The target is a hypervirulence associated protein TUDOR domain-containing protein: MSEEFKQGDKVEWKTSQGKTTGEVEKKLTSPTEIKGHHVAASKDHPEYLVKSEKTGKEAAHKPDALDKVEE

The starting binder is an antibody Fv: VH: EVQLVQSGAEVKKPGSSVKVSCKASGGSFRYSAISWVRQAPGQGLEWMGAIAIVFDATNYAQKFQGRVTITADESTSTAYMELSSLRSEDTAVYYCARRSLDGPPRYYWGQGTLVTVSS VL: NFMLTQPHSVSESPGKTVTISCTRSSGSITSSNVQWYQQRPGSAPTTVIYENSERPSGVPDRFSGSIDSSSNSASLTISGLKTEDEADYYCQSWDSSEEEMIFGGGTKLTVL

Predicted complex (target, then binder):
């Protein structure tokens, strides 16, 4: 089952450098295939744009790759 | 309403560069992909490259790699395409086309910018 | 990159139906979505079909798009042809291996 996230949720995910934390910025519902950013989002299978607290960079992740972090 | 307004026509000499602007209004510029597509007189559509604004990520067609630079300025909601080392074969209408990452992925097209390269 | 091959021109009478083909040269047509653009003389392209078969609002339902896996092609079908449908039509897909947008060569539709 996919988790629903909303803008502002604090989340963590895995990177090649280990786990990182950040904040949900936007729900994506359309695919994009720009170099290095393969987003396979659709209306029925959304992905979430997240912003790293450490680097300020954005990435898109499927719901099952994100864990909500308690504050 | 989504609109894309491009800069005006330009006449350039061979060997020079041109920078075409594409100002977006309506919708979310940040969550957009902007493609640049050109059309030589009497010819078809040819993709040059694209930028995904939020990721600050660019991708260029192999044919234009090394000559094209695509950028965007979120503060003015404007994308740019610069083509260097112009040749007569670069005479074309240059279009920007925008689609959403957070909504239906249909393209909206700018009005086009004629760039004429002549000696 | 693969190529998208379209007929150079097609013609048909008002009120009739025309189908414009778009055949992919290598890899499967189903690997990426196909878009269709209409370009009237002197004008910028406009989207008539996206995601294989979806119509943007304002595009008449007499425009339809389809995919045929067996012929490795996409098709744009325009029924009830009107003289205002005279235009160039381009199919477009994405080459995921080269990460490039690919356009078909274009088809001139004449309504006689």
């Amino acid at each position: 089952m996919s988790e629903e996230f909303k803008q502002g949720d604090k989340v963590e995910w895995k990177t090649s450098q280990g786990k990182t934390t950040g904040e949900v910025e936007k729900k994506l519902t359309s695919p994009t295939e720009i170099k290095g950013h393969h987003v396979a989002a659709s209306k029925d299978h959304p992905e979430y744009l997240v912003k790293s607290e450490k680097t300020g960079k954005e990435a898109a992740h499927k719901p099952d790759a994100l864990d909500k972090v308690e504050e | 309403e989504v609109q894309l307004v491009q800069s005006g026509a330009e006449v350039k000499k061979p060997g020079s560069s041109v920078k075409v602007s594409c100002k977006a209004s309506g919708g979310s510029f940040r969550y957009s992909a902007i493609s640049w597509v050109r059309q030589a007189p009497g010819q078809g559509l040819e993709w040059m490259g694209a930028i995904a604004i939020v990721f600050d990520a660019t991708n260029y067609a192999q044919k234009f790699q090394g000559r094209v630079t695509i950028t965007a300025d979120e503060s003015t909601s404007t994308a740019y395409m610069e083509l260097s080392s112009l040749r007569s074969e670069d005479t074309a209408v240059y279009y920007c086309a925008r689609r959403s990452l957070d909504g239906p992925p249909r393209y909206y097209w700018g009005q086009g910018t004629l760039v004429t390269v002549s000696s | 990159n693969f190529m998208l091959t379209q007929p150079h021109s097609v013609s048909e009478s008002p009120g009739k139906t025309v189908t414009i083909s778009c055949t992919r040269s290598s890899g499967s047509i189903t690997s990426s979505n196909v878009q269709w653009y209409q370009q009237r003389p002197g004008s910028a392209p406009t989207t008539v079909i996206y995601e294989n078969s979806e119509r943007p609002s304002g595009v008449p339902d007499r425009f339809s798009g389809s995919i045929d896996s067996s012929s490795n092609s996409a098709s744009l079908t325009i029924s009830g042809l009107k003289t205002e449908d005279e235009a160039d039509y381009y199919c477009q897909s994405w080459d995921s291996s080269e990460e490039e947008m690919i356009f078909g060569g274009g088809t001139k539709l004449t309504v006689l």

Numbering runs sequentially along each chain, and binder residues are marked VH or VL. Every structure and every effect on binding here is a computational prediction, not a measurement.

The site combines target strands bearing E25, K26, L49 and E58 with a loop running from T29 to V39. At the start, CDR-H1 faces the strands, CDR-H2 lies between strands and loop, and CDR-H3 follows the beginning of the loop. CDR-L3 meets it further along, around target E33, K35 and H38.

The first mutant, VH Y31F/VL S96M, is predicted to impair binding. VH Y31, in CDR-H1, rests against target E25, K26 and L49 and hydrogen-bonds to E25, while VL S96, in CDR-L3, has no consistent partner. The mutant cannot be placed reliably on the target. Losing the tyrosine hydroxyl is a plausible cause, but the methionine may contribute too. Neither is kept.

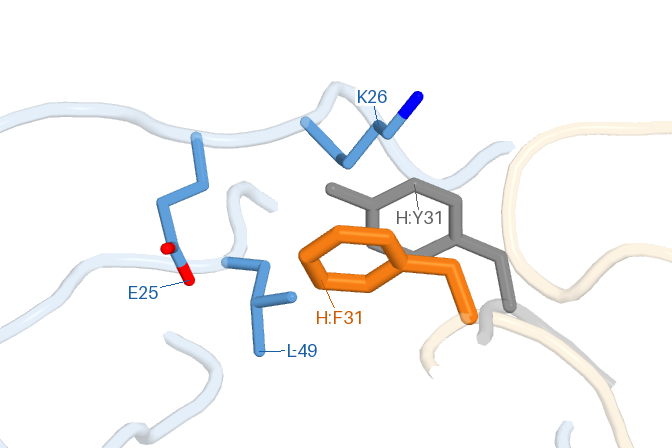
VH Y31F near target E25, K26 and L49, with the old side chain in gray, the new one in orange and target residues in blue. Only one of the repeated predictions is pictured each time, with dashes for its possible hydrogen bonds; some don't hold up in repeat predictions, and the text doesn't count them.

Compared with the starting design, VL E99Y shows about the same predicted affinity and is set aside. The glutamate, in CDR-L3, touches target K35 and hydrogen-bonds to H38. Tyrosine does both and also reaches I34. That gain may be offset by losses elsewhere, including the salt bridge between VH R30 and target E25.

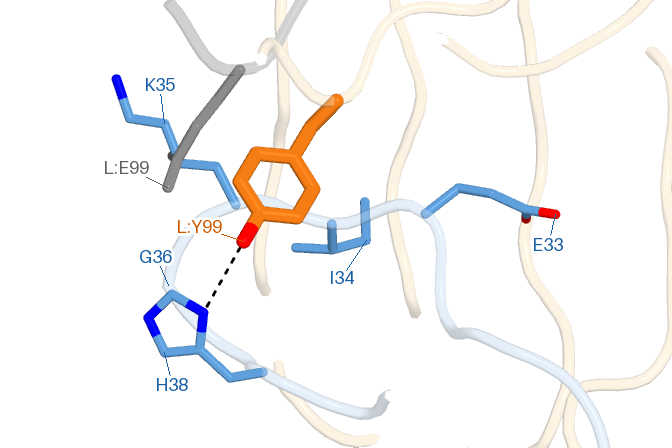
VL E99Y beside target E33, I34, K35 and H38.

The VH D102T mutant is expected to associate less readily than the starting design. In CDR-H3, the aspartate forms a salt bridge with target K26, and its backbone hydrogen-bonds to T29. Threonine has no charge to offer the lysine, which may be why no dependable bound structure emerges.

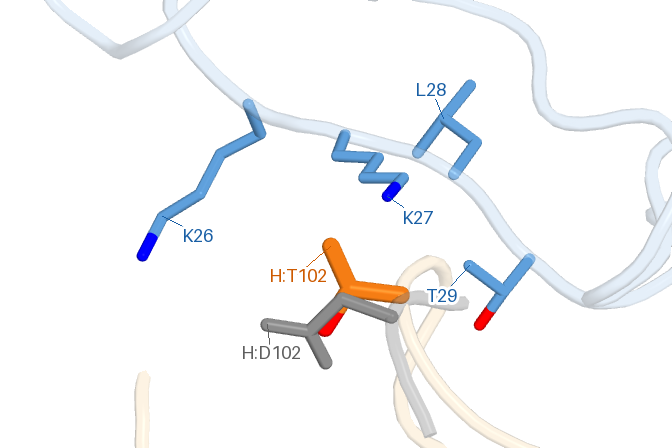
VH D102T next to target K26 through T29.

VH V54L appears to impair binding in the model. The valine, in CDR-H2, sits against target E58, and with leucine the binder's placement becomes uncertain. Both side chains are hydrophobic, so the trouble probably lies in leucine's extra length or different branching.

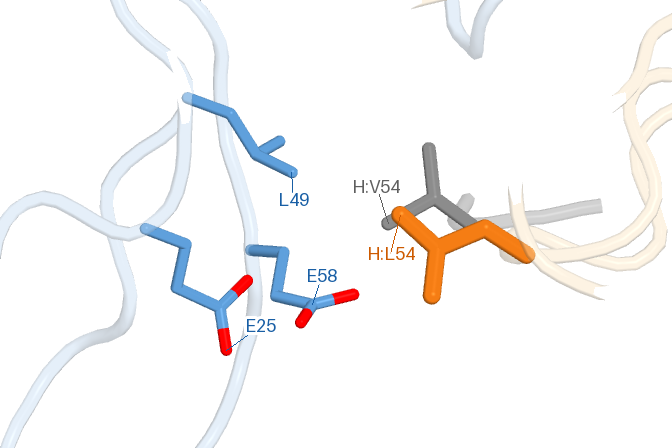
VH V54L with target E25, L49 and E58.

Against the starting design, VH D102N shows a predicted loss of affinity. Asparagine nearly matches aspartate in shape but cannot form the salt bridge to target K26, and again the complex is poorly defined. With both neutral replacements faring worse, the negative charge looks like the feature that matters.

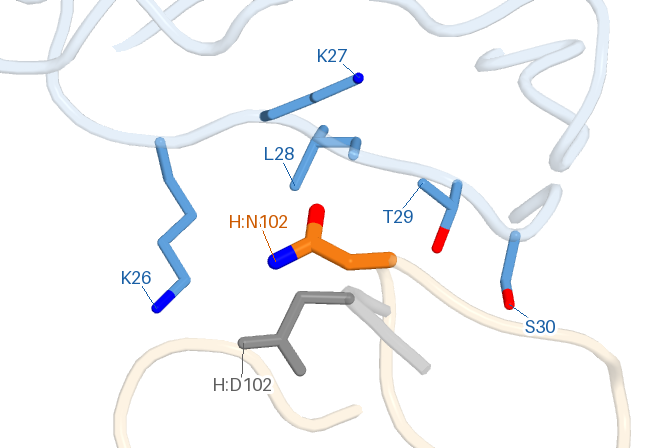
VH D102N, laid onto the earlier design's pose, near target K26 through S30.

The VH R99K mutant is predicted to associate more readily, and it becomes the best design so far. Arginine and lysine at this CDR-H3 position both hydrogen-bond to the backbone of target P31, and nearby VH N59 loses its contact with target K35. The slimmer lysine may fit the loop more comfortably, but the contacts do not explain the gain.

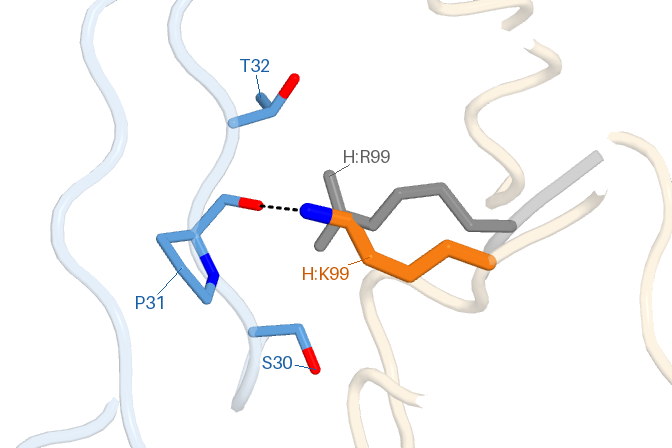
VH R99K facing target S30, P31 and T32.

Adding VH G103S is predicted to weaken binding. The backbone of this CDR-H3 glycine hydrogen-bonds to target T29 and S30, whereas serine keeps only the T29 bond. Glycine can adopt backbone angles that strain other residues, and that freedom may be worth more than the packing the mutant gains at VH N59 and VH P105.

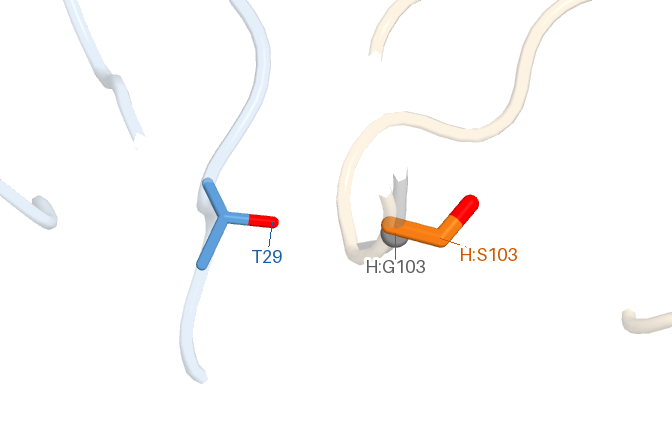
VH G103S beside target T29.

Relative to the best design so far, VH F55V shows a large loss of computed affinity. The phenylalanine, in CDR-H2, nestles among target H37, V39, L49, E58 and A59, spanning loop and strands. Valine is probably too small to fill that space, and the mutant finds no convincing position on the target.

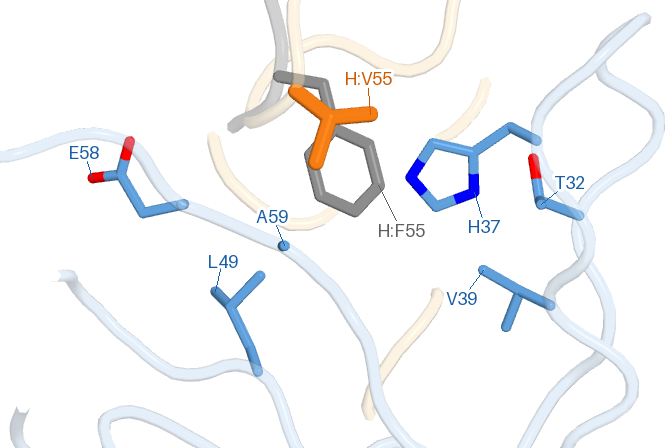
VH F55V among target T32, H37, V39, L49, E58 and A59.

The VH P104S mutant is expected to associate about as readily as the best design so far, and is not adopted. Proline and serine both merely graze target S30, although neighboring VH P105 loses its own contact with that residue. This CDR-H3 position does not seem to need proline's rigidity.

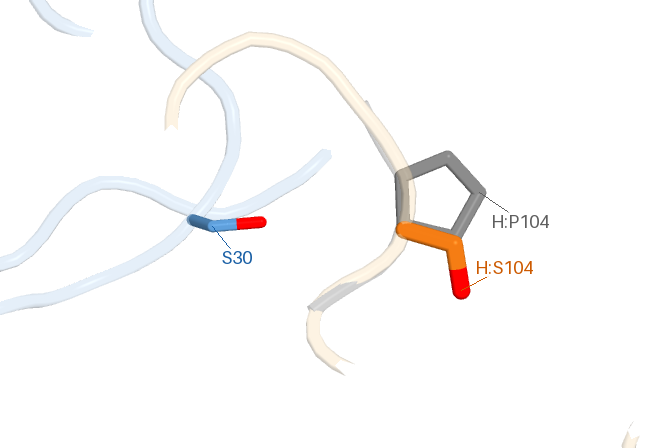
VH P104S next to target S30.

VH A33L/VL E99Y is predicted to improve binding, and both mutations are carried forward with VH R99K. In CDR-H1, an alanine that only brushed target T32 becomes a leucine resting on I34, a natural hydrophobic pairing. VL Y99 settles against target K35, where the glutamate in this background made only glancing contact. VH N59 also gains packing on target I34 and hydrogen bonds to the E33 and K35 backbone, while VL W94 loses a hydrogen bond to target E33. This comparison cannot divide the credit between the mutations.

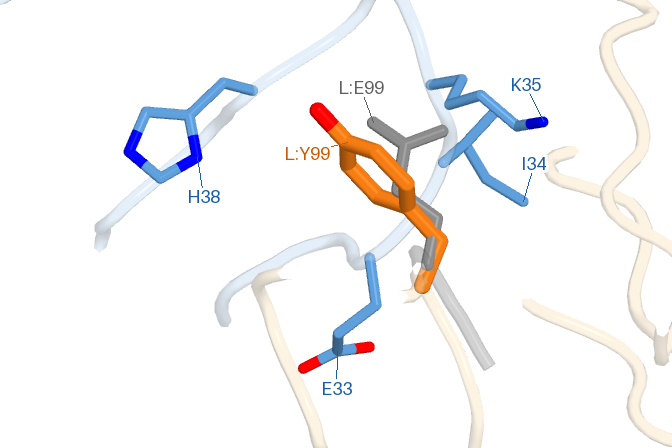
VL E99Y with target E33, I34, K35 and H38.

Compared with that new design, VH G103Y shows a steep drop in predicted affinity. The tyrosine reaches target K43, but the backbone hydrogen bond to S30 disappears, as it did with serine, and VH L33 comes away from target I34. A side chain here seems to disturb the close approach of the backbones.

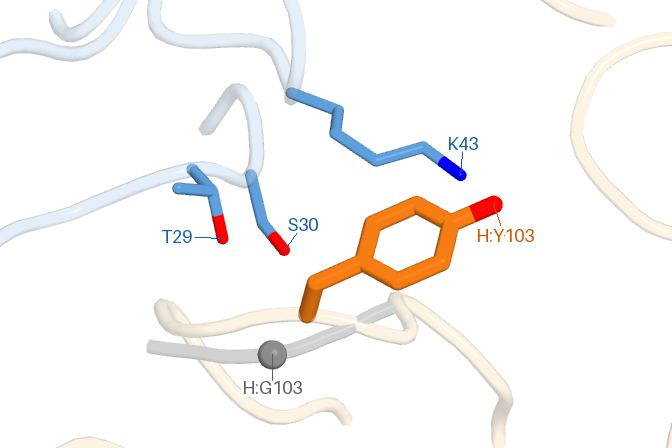
VH G103Y near target T29, S30 and K43.

The VH R30E/VH G103D mutant is predicted to associate far less readily. VH R30, in CDR-H1, forms salt bridges with target E25 and E58, and glutamate puts a like charge beside them. Neighboring VH Y31 also loses its hold on target E25. Meanwhile, VH D103 gives up the glycine's hydrogen bonds to target T29 and S30. Charge repulsion and a disturbed backbone could each contribute.

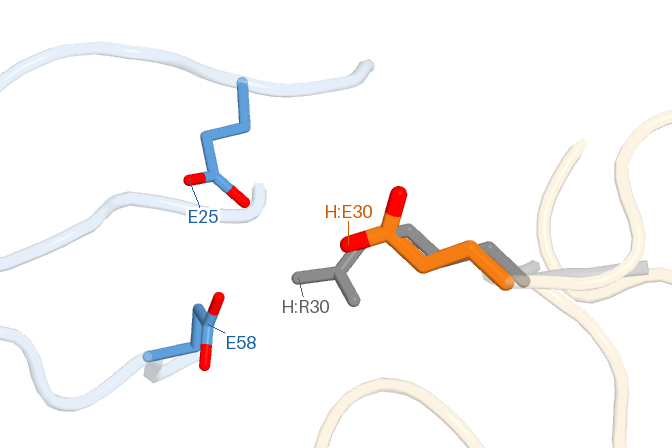
VH R30E facing target E25 and E58.

VL Y99A appears to have little effect on modelled binding, and the tyrosine stays. Alanine gives up the contact with target K35 and only skims E33. Elsewhere, VH A57 replaces VH L33 against target I34, and VH K99 loses a salt bridge to target E33. The tyrosine ring seems dispensable in this background.

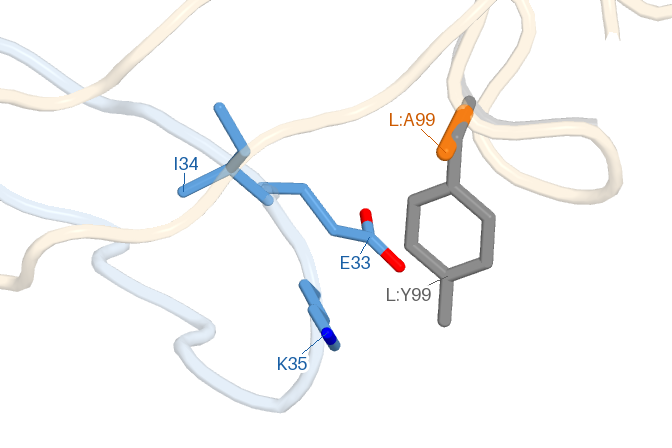
VL Y99A beside target E33, I34 and K35.

VH A57V shows a gain in predicted affinity and joins the best design so far. The alanine, in CDR-H2, hardly reaches target I34 and H37, while valine packs against both. Nearby, VH F55 adds contacts with target T32 and A59. A snugger hydrophobic fit probably outweighs the hydrogen bonds that VH N59 loses to the target backbone.

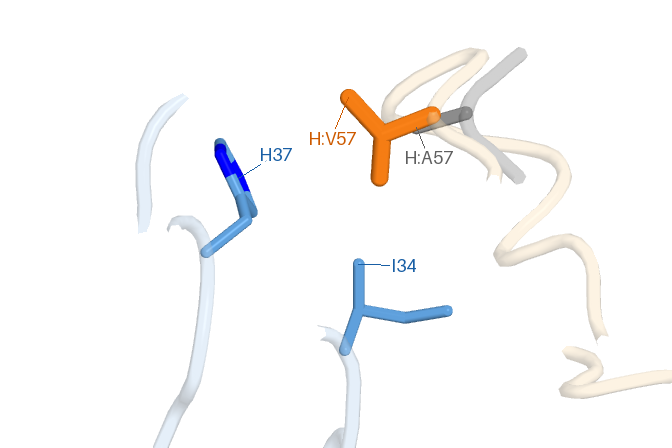
VH A57V with target I34 and H37.

The VH P105T/VL Y99N mutant is expected to associate much less readily. VH P105, in CDR-H3, leans on target S30, and VL Y99 now lies along target E33, I34, K35 and H38, hydrogen-bonding to the histidine. With both replaced, the complex is too uncertain to show which contacts survive or which mutation is responsible.

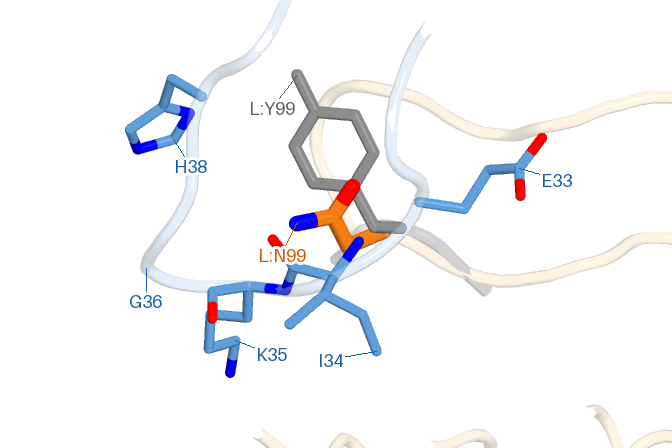
VL Y99N near target E33 through G36 and H38.

VH F55W is predicted to impair binding severely. Tryptophan adds hydrogen bonds to target H37 and the E58 backbone, but loses phenylalanine's contacts with V39 and A59. VH V54 also parts from target L49. Taken with the valine result, this suggests a space sized for phenylalanine, where extra hydrogen bonds cannot make up for a poorer fit.

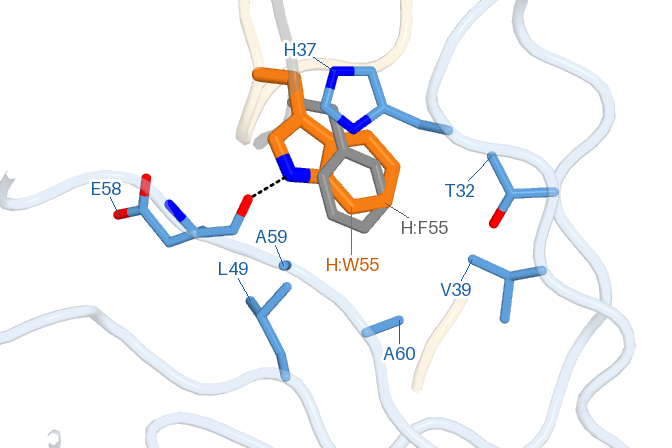
VH F55W among target T32, H37, V39, L49, E58 and A59.

On its own, VL Y99N shows a large loss of predicted affinity against the best design so far. Asparagine keeps contact with target K35 but loses E33, I34 and H38, and VH F55 slips off target T32. This mutation could therefore account for the earlier result with VH P105T. The contrast with the tolerated alanine is unresolved: the ring may matter more once VH V57 is present, or asparagine may be especially unsuitable.

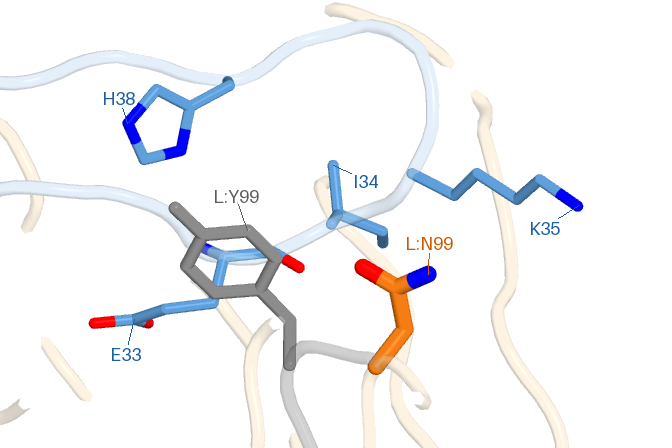
VL Y99N with target E33, I34, K35 and H38.

The VH V57A/VH K99L mutant is predicted to associate far less readily. Alanine still touches target I34 but no longer H37. Leucine, lacking a charged tip, loses the lysine's hydrogen bond to the target P31 backbone and its salt bridge with E33. Undoing the valine presumably costs something, so the leucine's share is unclear.

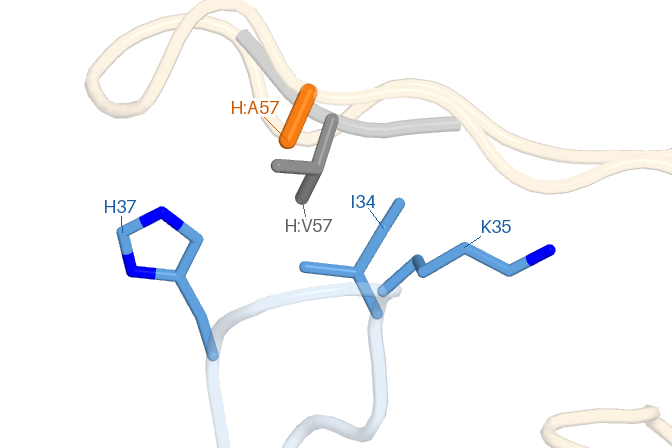
VH V57A beside target I34, K35 and H37.

The best design overall carries VH A33L/A57V/R99K and VL E99Y. It has a confidently modelled interface and is predicted to bind far better than the start: VH: EVQLVQSGAEVKKPGSSVKVSCKASGGSFRYSLISWVRQAPGQGLEWMGAIAIVFDVTNYAQKFQGRVTITADESTSTAYMELSSLRSEDTAVYYCARKSLDGPPRYYWGQGTLVTVSS VL: NFMLTQPHSVSESPGKTVTISCTRSSGSITSSNVQWYQQRPGSAPTTVIYENSERPSGVPDRFSGSIDSSSNSASLTISGLKTEDEADYYCQSWDSSEYEMIFGGGTKLTVL

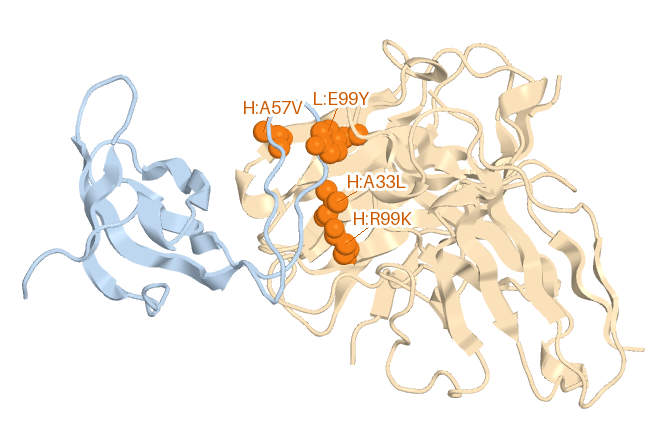
The whole final complex, with the target in pale blue, the binder in pale orange and side chains that differ from the start as orange spheres.

For this target, the predictions favor closely fitted hydrophobic side chains between the loop and the strands. That means phenylalanine at VH 55, against target H37, V39 and L49, flanked by valines at VH 54 and VH 57. Leucine at VH 33 and tyrosine at VL 99, which help as a pair, add packing around target I34, and the tyrosine also hydrogen-bonds to H38.

Around that patch, they favor complementary charges: aspartate at VH 102 for target K26, lysine at VH 99 for target E33 and the P31 backbone, and probably arginine at VH 30 for target E25 and E58. Glycine at VH 103 appears to let CDR-H3 lie close along target T29 and S30, while VH 104 tolerates serine.

The changes to avoid, according to the predictions, are resizing VH F55, lengthening VH V54, neutralizing VH D102, giving VH G103 a side chain and placing asparagine at VL 99. A negative charge facing target E25 and E58 is likely unwelcome too.